The target is a TPR repeat-containing protein from Alphaproteobacteria.

Target sequence: MVNDVLKLVLSGAERRPSPVMSRRLDALFRALQTPTDDRDPEDIQAMIWALWCEHHDPDATRALSRAIDAMVAGRLVVAEGVLDRTVLRWPDFAEAWNRRATLYYMQERDQESLGDIRTALELEPRHFGAICGFGQICMRRGDRTAALAAFETALRLNPYLANVRQMVEALAEDLPRTVN

Starting binder sequence: MTLKEEADKFIKEVRESDLPEEDKERLISEAEDAKENPRKFHDPQEGLLVIFVLFFQYKKLLKEERRRRRRR

The predicted pose of the binder on its target:
Amino acid sequence: MVNDVLKLVLSGAERRPSPVMSRRLDALFRALQTPTDDRDPEDIQAMIWALWCEHHDPDATRALSRAIDAMVAGRLVVAEGVLDRTVLRWPDFAEAWNRRATLYYMQERDQESLGDIRTALELEPRHFGAICGFGQICMRRGDRTAALAAFETALRLNPYLANVRQMVEALAEDLPRTVN
Amino acid sequence: MTLKEEADKFIKEVRESDLPEEDKERLISEAEDAKENPRKFHDPQEGLLVIFVLFFQYKKLLKEERRRRRRR
């Protein structure tokens, strides 16, 4: 499972599963990855997250919103029930899978979290949130090399992940560097 | 564990540590900000990552403090 997810992480920048969504995201990721003084990176990030939280069926969008509210409130059993129904009803909704992966991570259900991260990255290869979630699971497993690879990939997608940058710098100092 | 639970656990450990008070205050302030403002995160995983990074920084600072005390 870890190796399957790592493969998706490392190849994710090149995959475009949804042509329409991918074109909207292409412009935003290009802007995020191009140094400019003209755009606030927080606004670009907010637009990416808004697209990820949107589904063409408004019932899916509302279900996700309910799950997020429950997770913020610490009502994990409620959130799990909502997310279980959401991914069953709308299996193309990458963000629902990502949120359930986080929920499983919170409960230390790492194998179930990895499965949902895999599905989220199959649907949305540039999901730097899911990639970071994978990196955190790798850290919990003691696989710092895989964790570093995941966090570096997330930073290439979104250079403004300051906490991820701090983690990458710390991990790079503590790990033997591969020659080449 | 929830973001609140992770943050509370971290804060308690920092308060009970041997770190200088300035380091404690910074680490605790950042964890409390994350705990009290969860809606600033686009994804709950972002908040959990904040606490995770703070714990890593804490361990590094603690190691440096122990080295400093040995030199005296």

All structures and binding effects described here are computed, and none is measured.

## Trial 1: D43Y

Think of D43Y as a predicted downgrade from the starting design, our first reference. In a binder loop, D43 hydrogen-bonds to target N98 and touches W49 and R99, close to the like-charged E95. Tyrosine keeps target W49 but trades the rest for F128, G129 and L161, while binder H42 loses its backbone hydrogen bond to target R99. The ring may cost more in loop geometry than it gains in packing, and D43 stays.

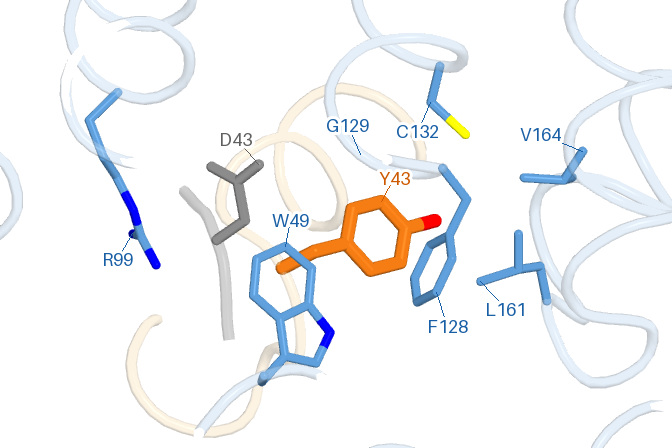
D43Y, with the old side chain gray, the new one orange, and target residues including W49, R99 and F128 blue. Only one of the repeated predictions is pictured each time, with dashes for its possible hydrogen bonds; the text counts only contacts that most of the models share.

## Trial 2: Q45L

Predicted affinity for the Q45L variant stays about the same. On binder helix 3, Q45 lies against target T102, C132, G133 and Q136, hydrogen-bonding to Q136. Leucine loses that bond and exchanges target T102 for Y105, while binder L49 loses target C132 and F151. Nonpolar gains perhaps balance these losses, and the reference is unchanged.

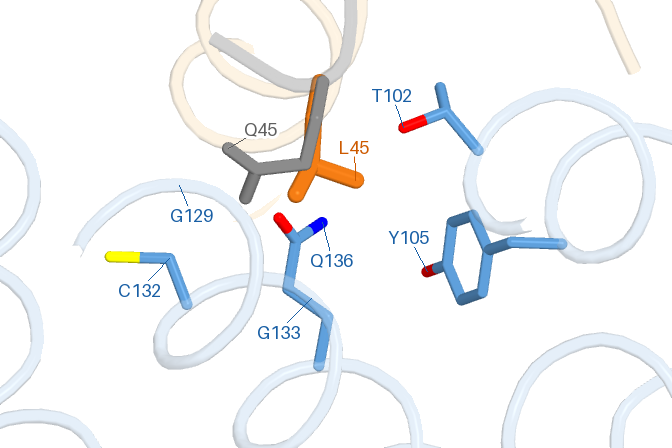
Q45L among target T102, Y105, G133 and Q136.

## Trial 3: H42Y, D43N, Q45R and F56K

The computed verdict on combining H42Y, D43N, Q45R and F56K is detrimental. In the binder loop, Y42 preserves the histidine's contacts, but N43 leaves target W49, N98 and R99 for T102. On helix 3, R45 hydrogen-bonds to target N98, T102 and G129, and K56 trades packing with target M139, M167 and A170 for a salt bridge to D174. No single mutation can be blamed, and the set is dropped.

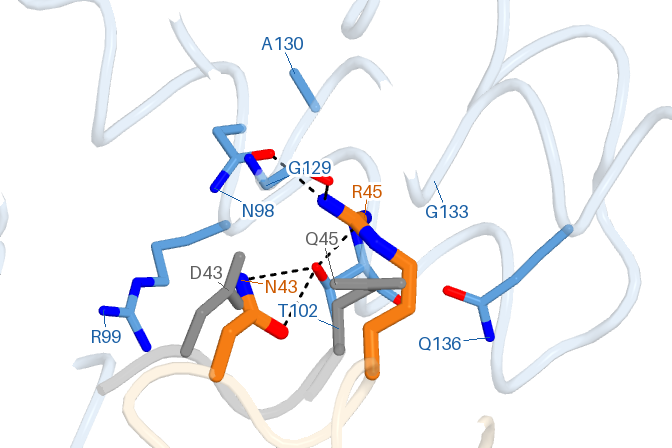
Q45R and D43N with target N98, R99, T102 and Q136.

## Trial 4: H42M

H42M amounts to a downgrade in modelled binding. Like histidine, methionine touches target A46 and W49 and bonds through its backbone to R99. Next door, however, binder D43 loses its hydrogen bond to target N98 and its contact with R99. The cost may therefore lie in how the loop sits, and H42 is retained.

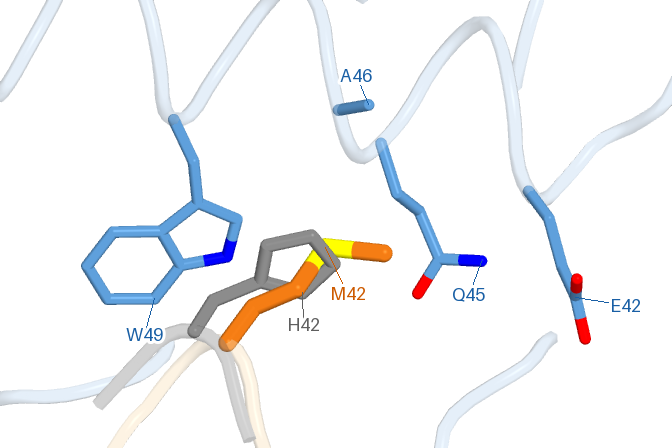
H42M beside the target's E42, Q45, A46 and W49.

## Trial 5: Q45M

Predicted affinity goes up with Q45M. Methionine gives up the side-chain hydrogen bond to target Q136 and the contact with C132, but still touches T102, G133 and Q136 and adds Y105. Binder P44 also gains target T102. Unlike leucine, this unbranched nonpolar chain reaches target Y105 without leaving T102, which may explain its advantage. The variant becomes the reference.

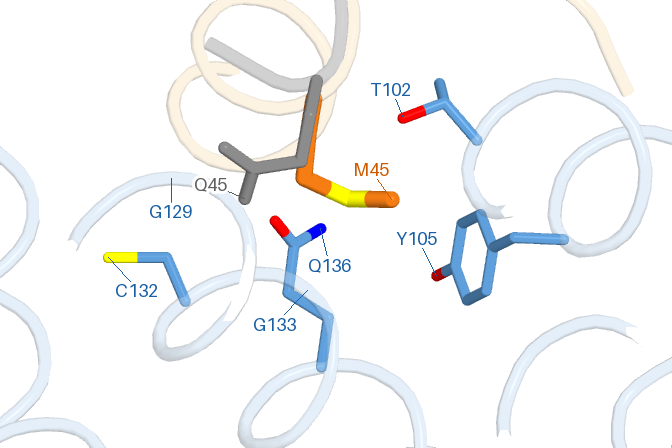
Q45M surrounded by target T102, Y105, G133 and Q136.

## Trial 6: F56E

Think of F56E as neutral for predicted binding. Farther along binder helix 3, F56 rests against target M139 and M167, whereas glutamate retains only M167. Replacing an aromatic ring with a charge at so little cost suggests that the ring is not essential here. The reference keeps F56.

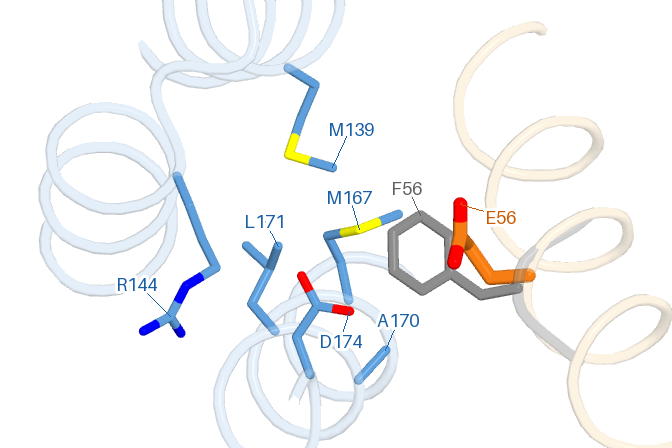
F56E near target M139, R144, M167 and D174.

## Trial 7: D43M, F52T, V53N and F56Y

With D43M, F52T, V53N and F56Y together, predicted affinity goes down. Binder M43 keeps target W49 and adds G129, while binder Y56 adds target A170, L171 and a hydrogen bond to D174. Binder T52 bonds to target Q136 but loses M167, and binder N53 bonds to target Q166 but loses N163. Polar groups may be poor substitutes for packing in the middle of the helix, although the combination cannot establish that. The reference stands.

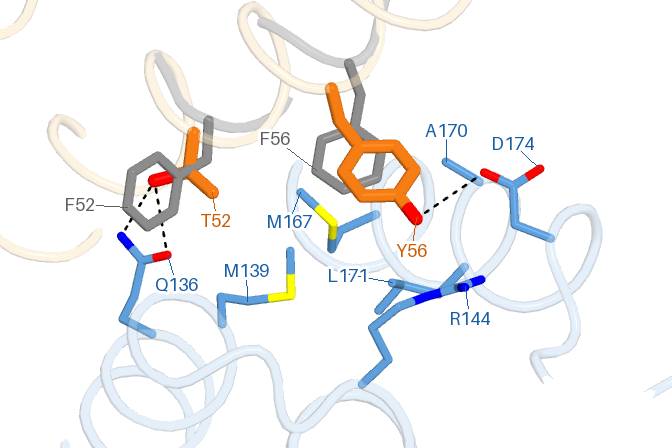
F56Y and F52T with target Q136, M139, M167 and D174.

## Trial 8: F52L

The computed verdict on F52L is beneficial. In the middle of binder helix 3, phenylalanine touches target Q136 and M167, whereas leucine meets M139 and M167. Binder F56 also gains contact with target R144. The smaller aliphatic side chain plausibly fits the target's methionines better while keeping the patch nonpolar. L52 joins M45 in the reference.

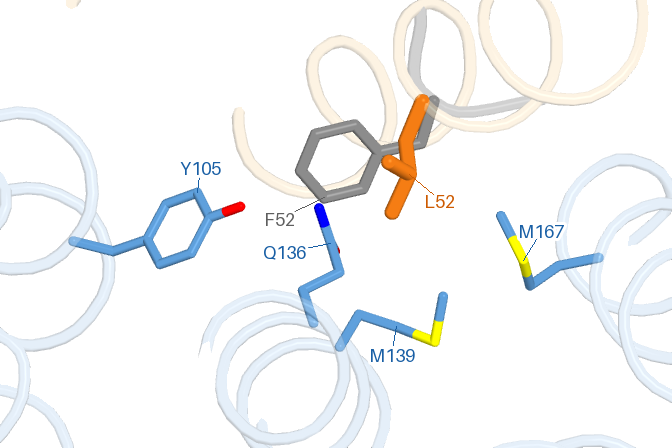
F52L facing target Y105, Q136, M139 and M167.

## Trial 9: K63R

Regard K63R as a neutral mutation for modelled binding. Toward the end of binder helix 3, K63 has no lasting contact with the target, while arginine forms a salt bridge to target D174. An exposed ion pair often earns little because water already solvates both charges well, which may apply here. The mutation is not adopted.

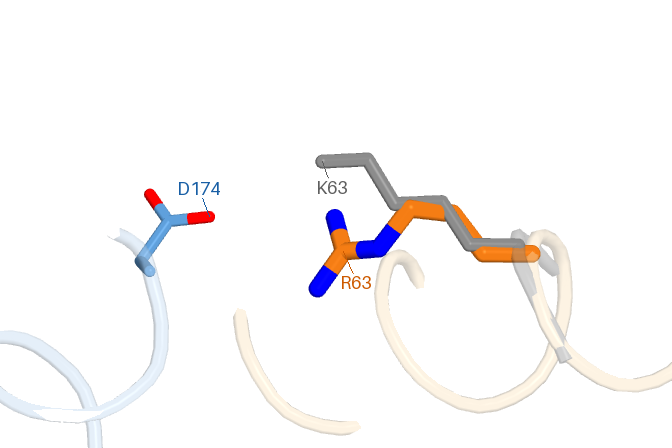
K63R and target D174.

## Trial 10: V50A

Expected affinity for the V50A variant is essentially unchanged. Valine and alanine at this helix 3 position both only graze target N163, so trimming the side chain probably removes little that matters to the interface. V50 remains in the reference.

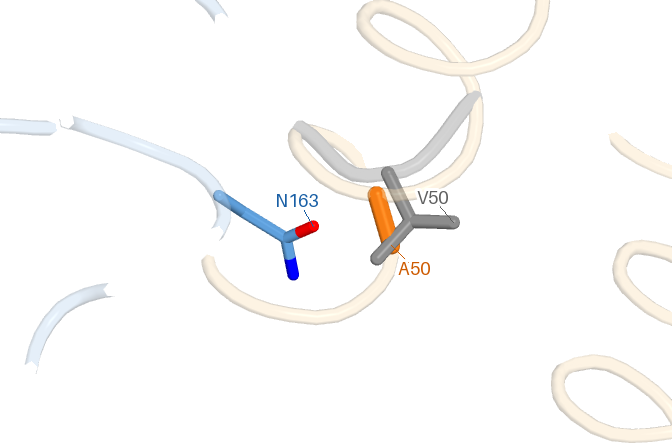
V50A next to target N163.

## Trial 11: L48K

For L48K, the predicted verdict is strongly detrimental. On binder helix 3, L48 lies against target Y105 and M106, and lysine touches the same residues. Elsewhere, binder P44 loses target M106 and binder F56 loses target A170. A likely cause is the cost of pulling a charged amine away from water and against a nonpolar surface, even though its partners are unchanged. L48 is kept.

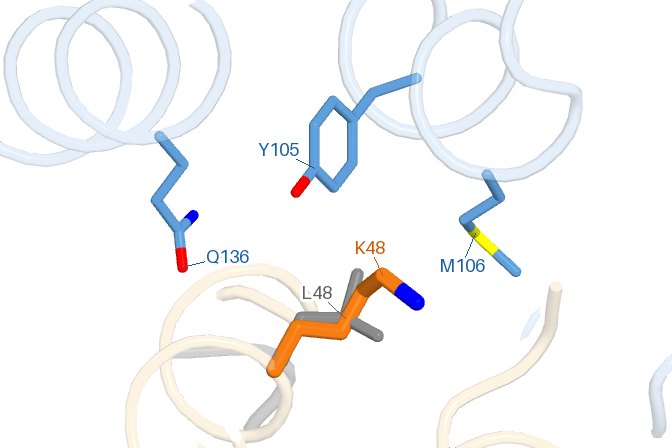
L48K with target Y105, M106 and Q136.

## Trial 12: R39E, F56E, Q57K and K63R

Think of R39E, F56E, Q57K and K63R together as a predicted upgrade. In the binder loop, R39E removes a salt bridge to target D69 and a contact with V72. Binder E56 keeps target M139 and M167, loses A170 and forms a salt bridge with R144, though it sits near the negative D174. Binder K57 turns a marginal contact with target Q166 into a hydrogen bond, and binder R63 just brushes target D174.

F56E and K63R were each neutral alone on earlier references, so the gain may come from the other mutations or from their context. All four enter the reference, with none credited individually.

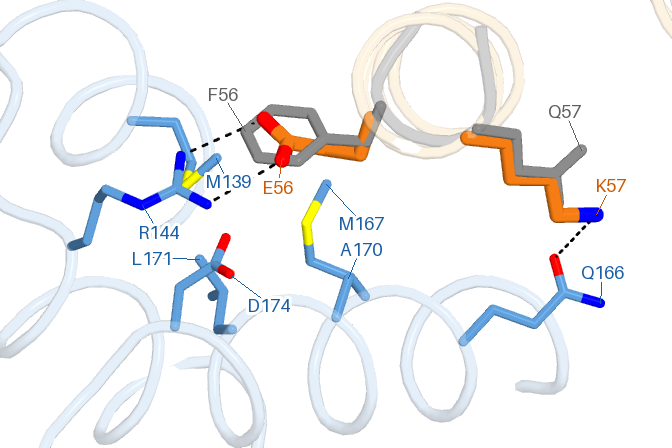
F56E and Q57K near target M139, R144, Q166, M167 and D174.

## Trial 13: V50F

Predicted affinity for the V50F variant falls. Both side chains touch target N163, so the local contacts do not explain the result. Back in the loop, binder H42 loses target A46 and binder D43 loses its hydrogen bond to target N98, hinting that the added bulk shifts the binder. The reference retains valine.

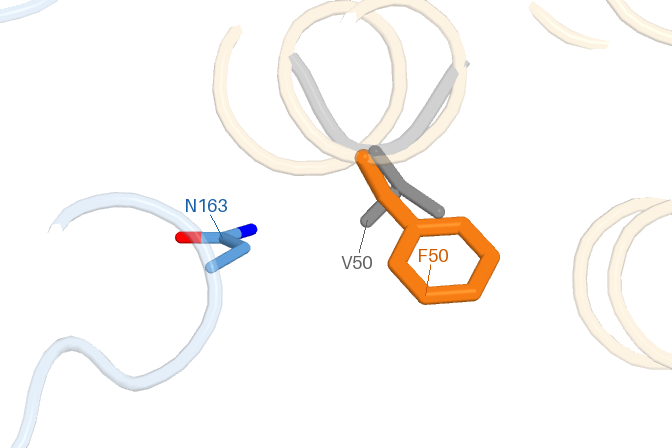
V50F beside target N163.

## Trial 14: R63V

Computation judges R63V inconsequential. Binder R63 only skims target D174, and valine makes no persistent contact at all. This suggests that the arginine contributes little to the combination that introduced it. The reference keeps R63.

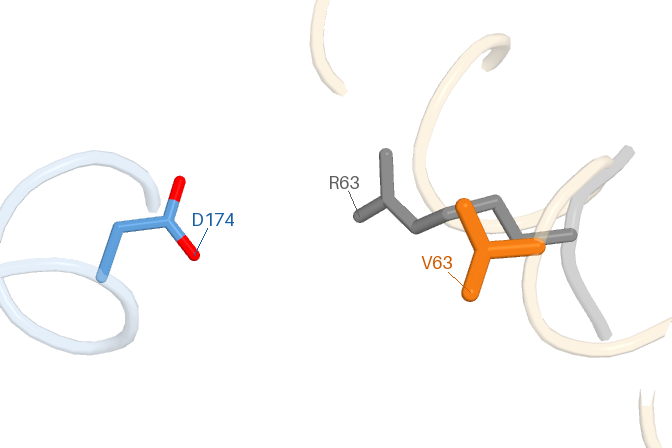
R63V with target D174.

## Trial 15: R63L

Treat R63L as neutral for predicted binding. Leucine also gives up the faint contact with target D174, while binder K60 gains one with target A170 to no evident benefit. Charged and nonpolar residues fare alike at position 63, as expected at the edge of an interface. The reference is unchanged.

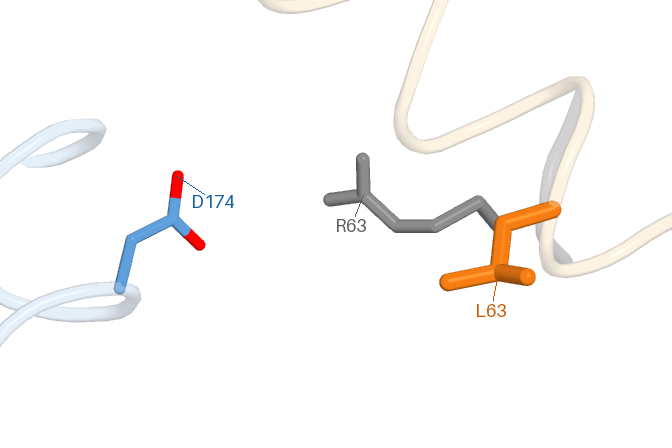
R63L shown with target D174.

## Trial 16: M45F

Modelled affinity drops with M45F. Phenylalanine keeps target T102, Y105 and G133 and adds A101, but no longer packs with Q136, although the backbone hydrogen bond survives. Nearby, binder D43 loses its contact with target R99 and its hydrogen bond to T102. The rigid ring may be too bulky to fit without disturbing the loop, and M45 stays.

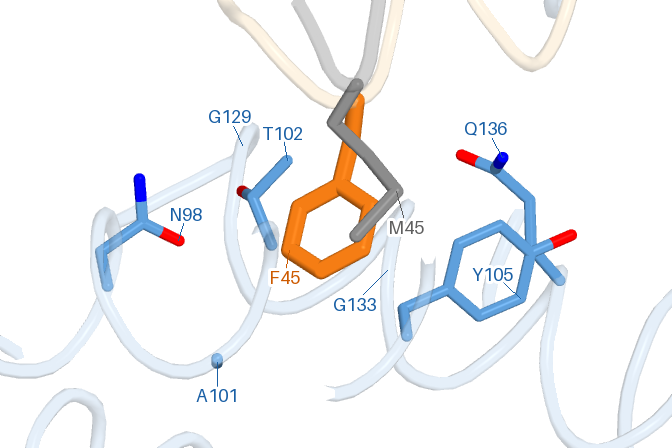
M45F among target A101, T102, Y105, G133 and Q136.

## Trial 17: K57R

The computed verdict on K57R is inconsequential. On binder helix 3, K57 hydrogen-bonds to target Q166, which arginine only just reaches. That bond therefore seems to matter little by itself, and the reference keeps K57.

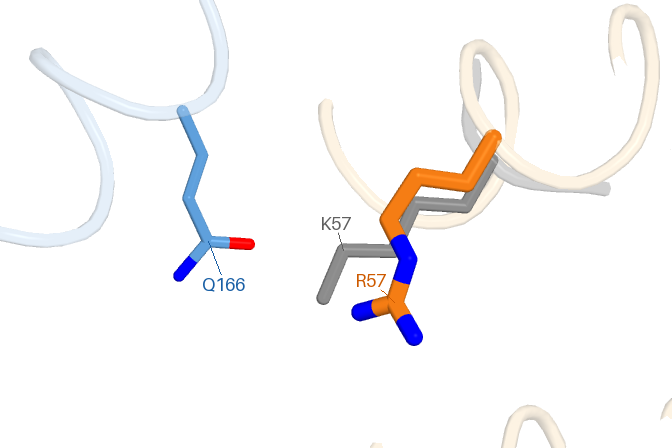
K57R next to target Q166.

## The final design and what the target wants

The best design is the reference from trial 12, carrying R39E, Q45M, F52L, F56E, Q57K and K63R. It is predicted to bind far better than the starting design, and its interface is modelled with confidence.

Final binder sequence: MTLKEEADKFIKEVRESDLPEEDKERLISEAEDAKENPEKFHDPMEGLLVILVLFEKYKKLLREERRRRRRR

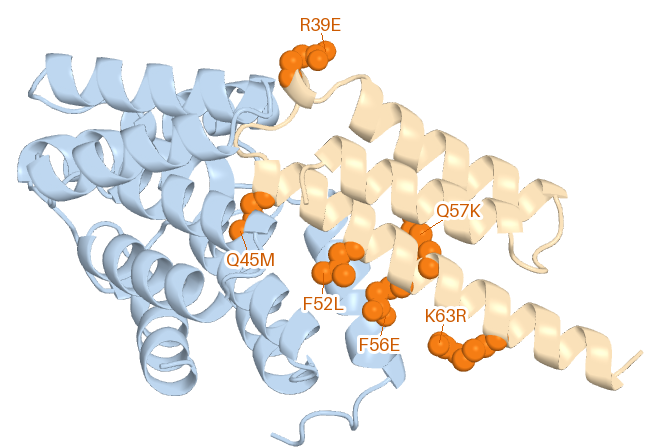
The whole final complex, with the target pale blue, the binder pale orange and side chains that differ from the start as orange spheres.

The predictions favor a nonpolar face on binder helix 3, with side chains sized to their sites. Position 45 does best with methionine against target T102, Y105, G133 and Q136, while leucine only matches glutamine and phenylalanine falls short of methionine. Leucine is favored at binder position 48, against target Y105, and at binder position 52, against target M139 and M167. Binder L49 and V53 extend this face toward target F151, V164 and M167, though neither is tested alone.

In the preceding loop, the predictions favor keeping binder H42 and D43 against target W49, N98 and R99. Several variants with weaker predicted binding disturb the aspartate's hydrogen bonds, even when mutated elsewhere. Binder M1 adds an untested backbone hydrogen bond to target M106.

Farther along the helix, the model pairs binder E56, K57 and K60 with target R144, Q166 and E173, respectively. The support for binder E56 and K57 comes only as part of a set with E39 and R63, and positions 57 and 63 tolerate the alternatives tried. Binder position 50 accepts valine or alanine. The predictions argue against aromatic bulk at binder positions 43, 45 and 50, and most strongly against a charged residue such as lysine at 48.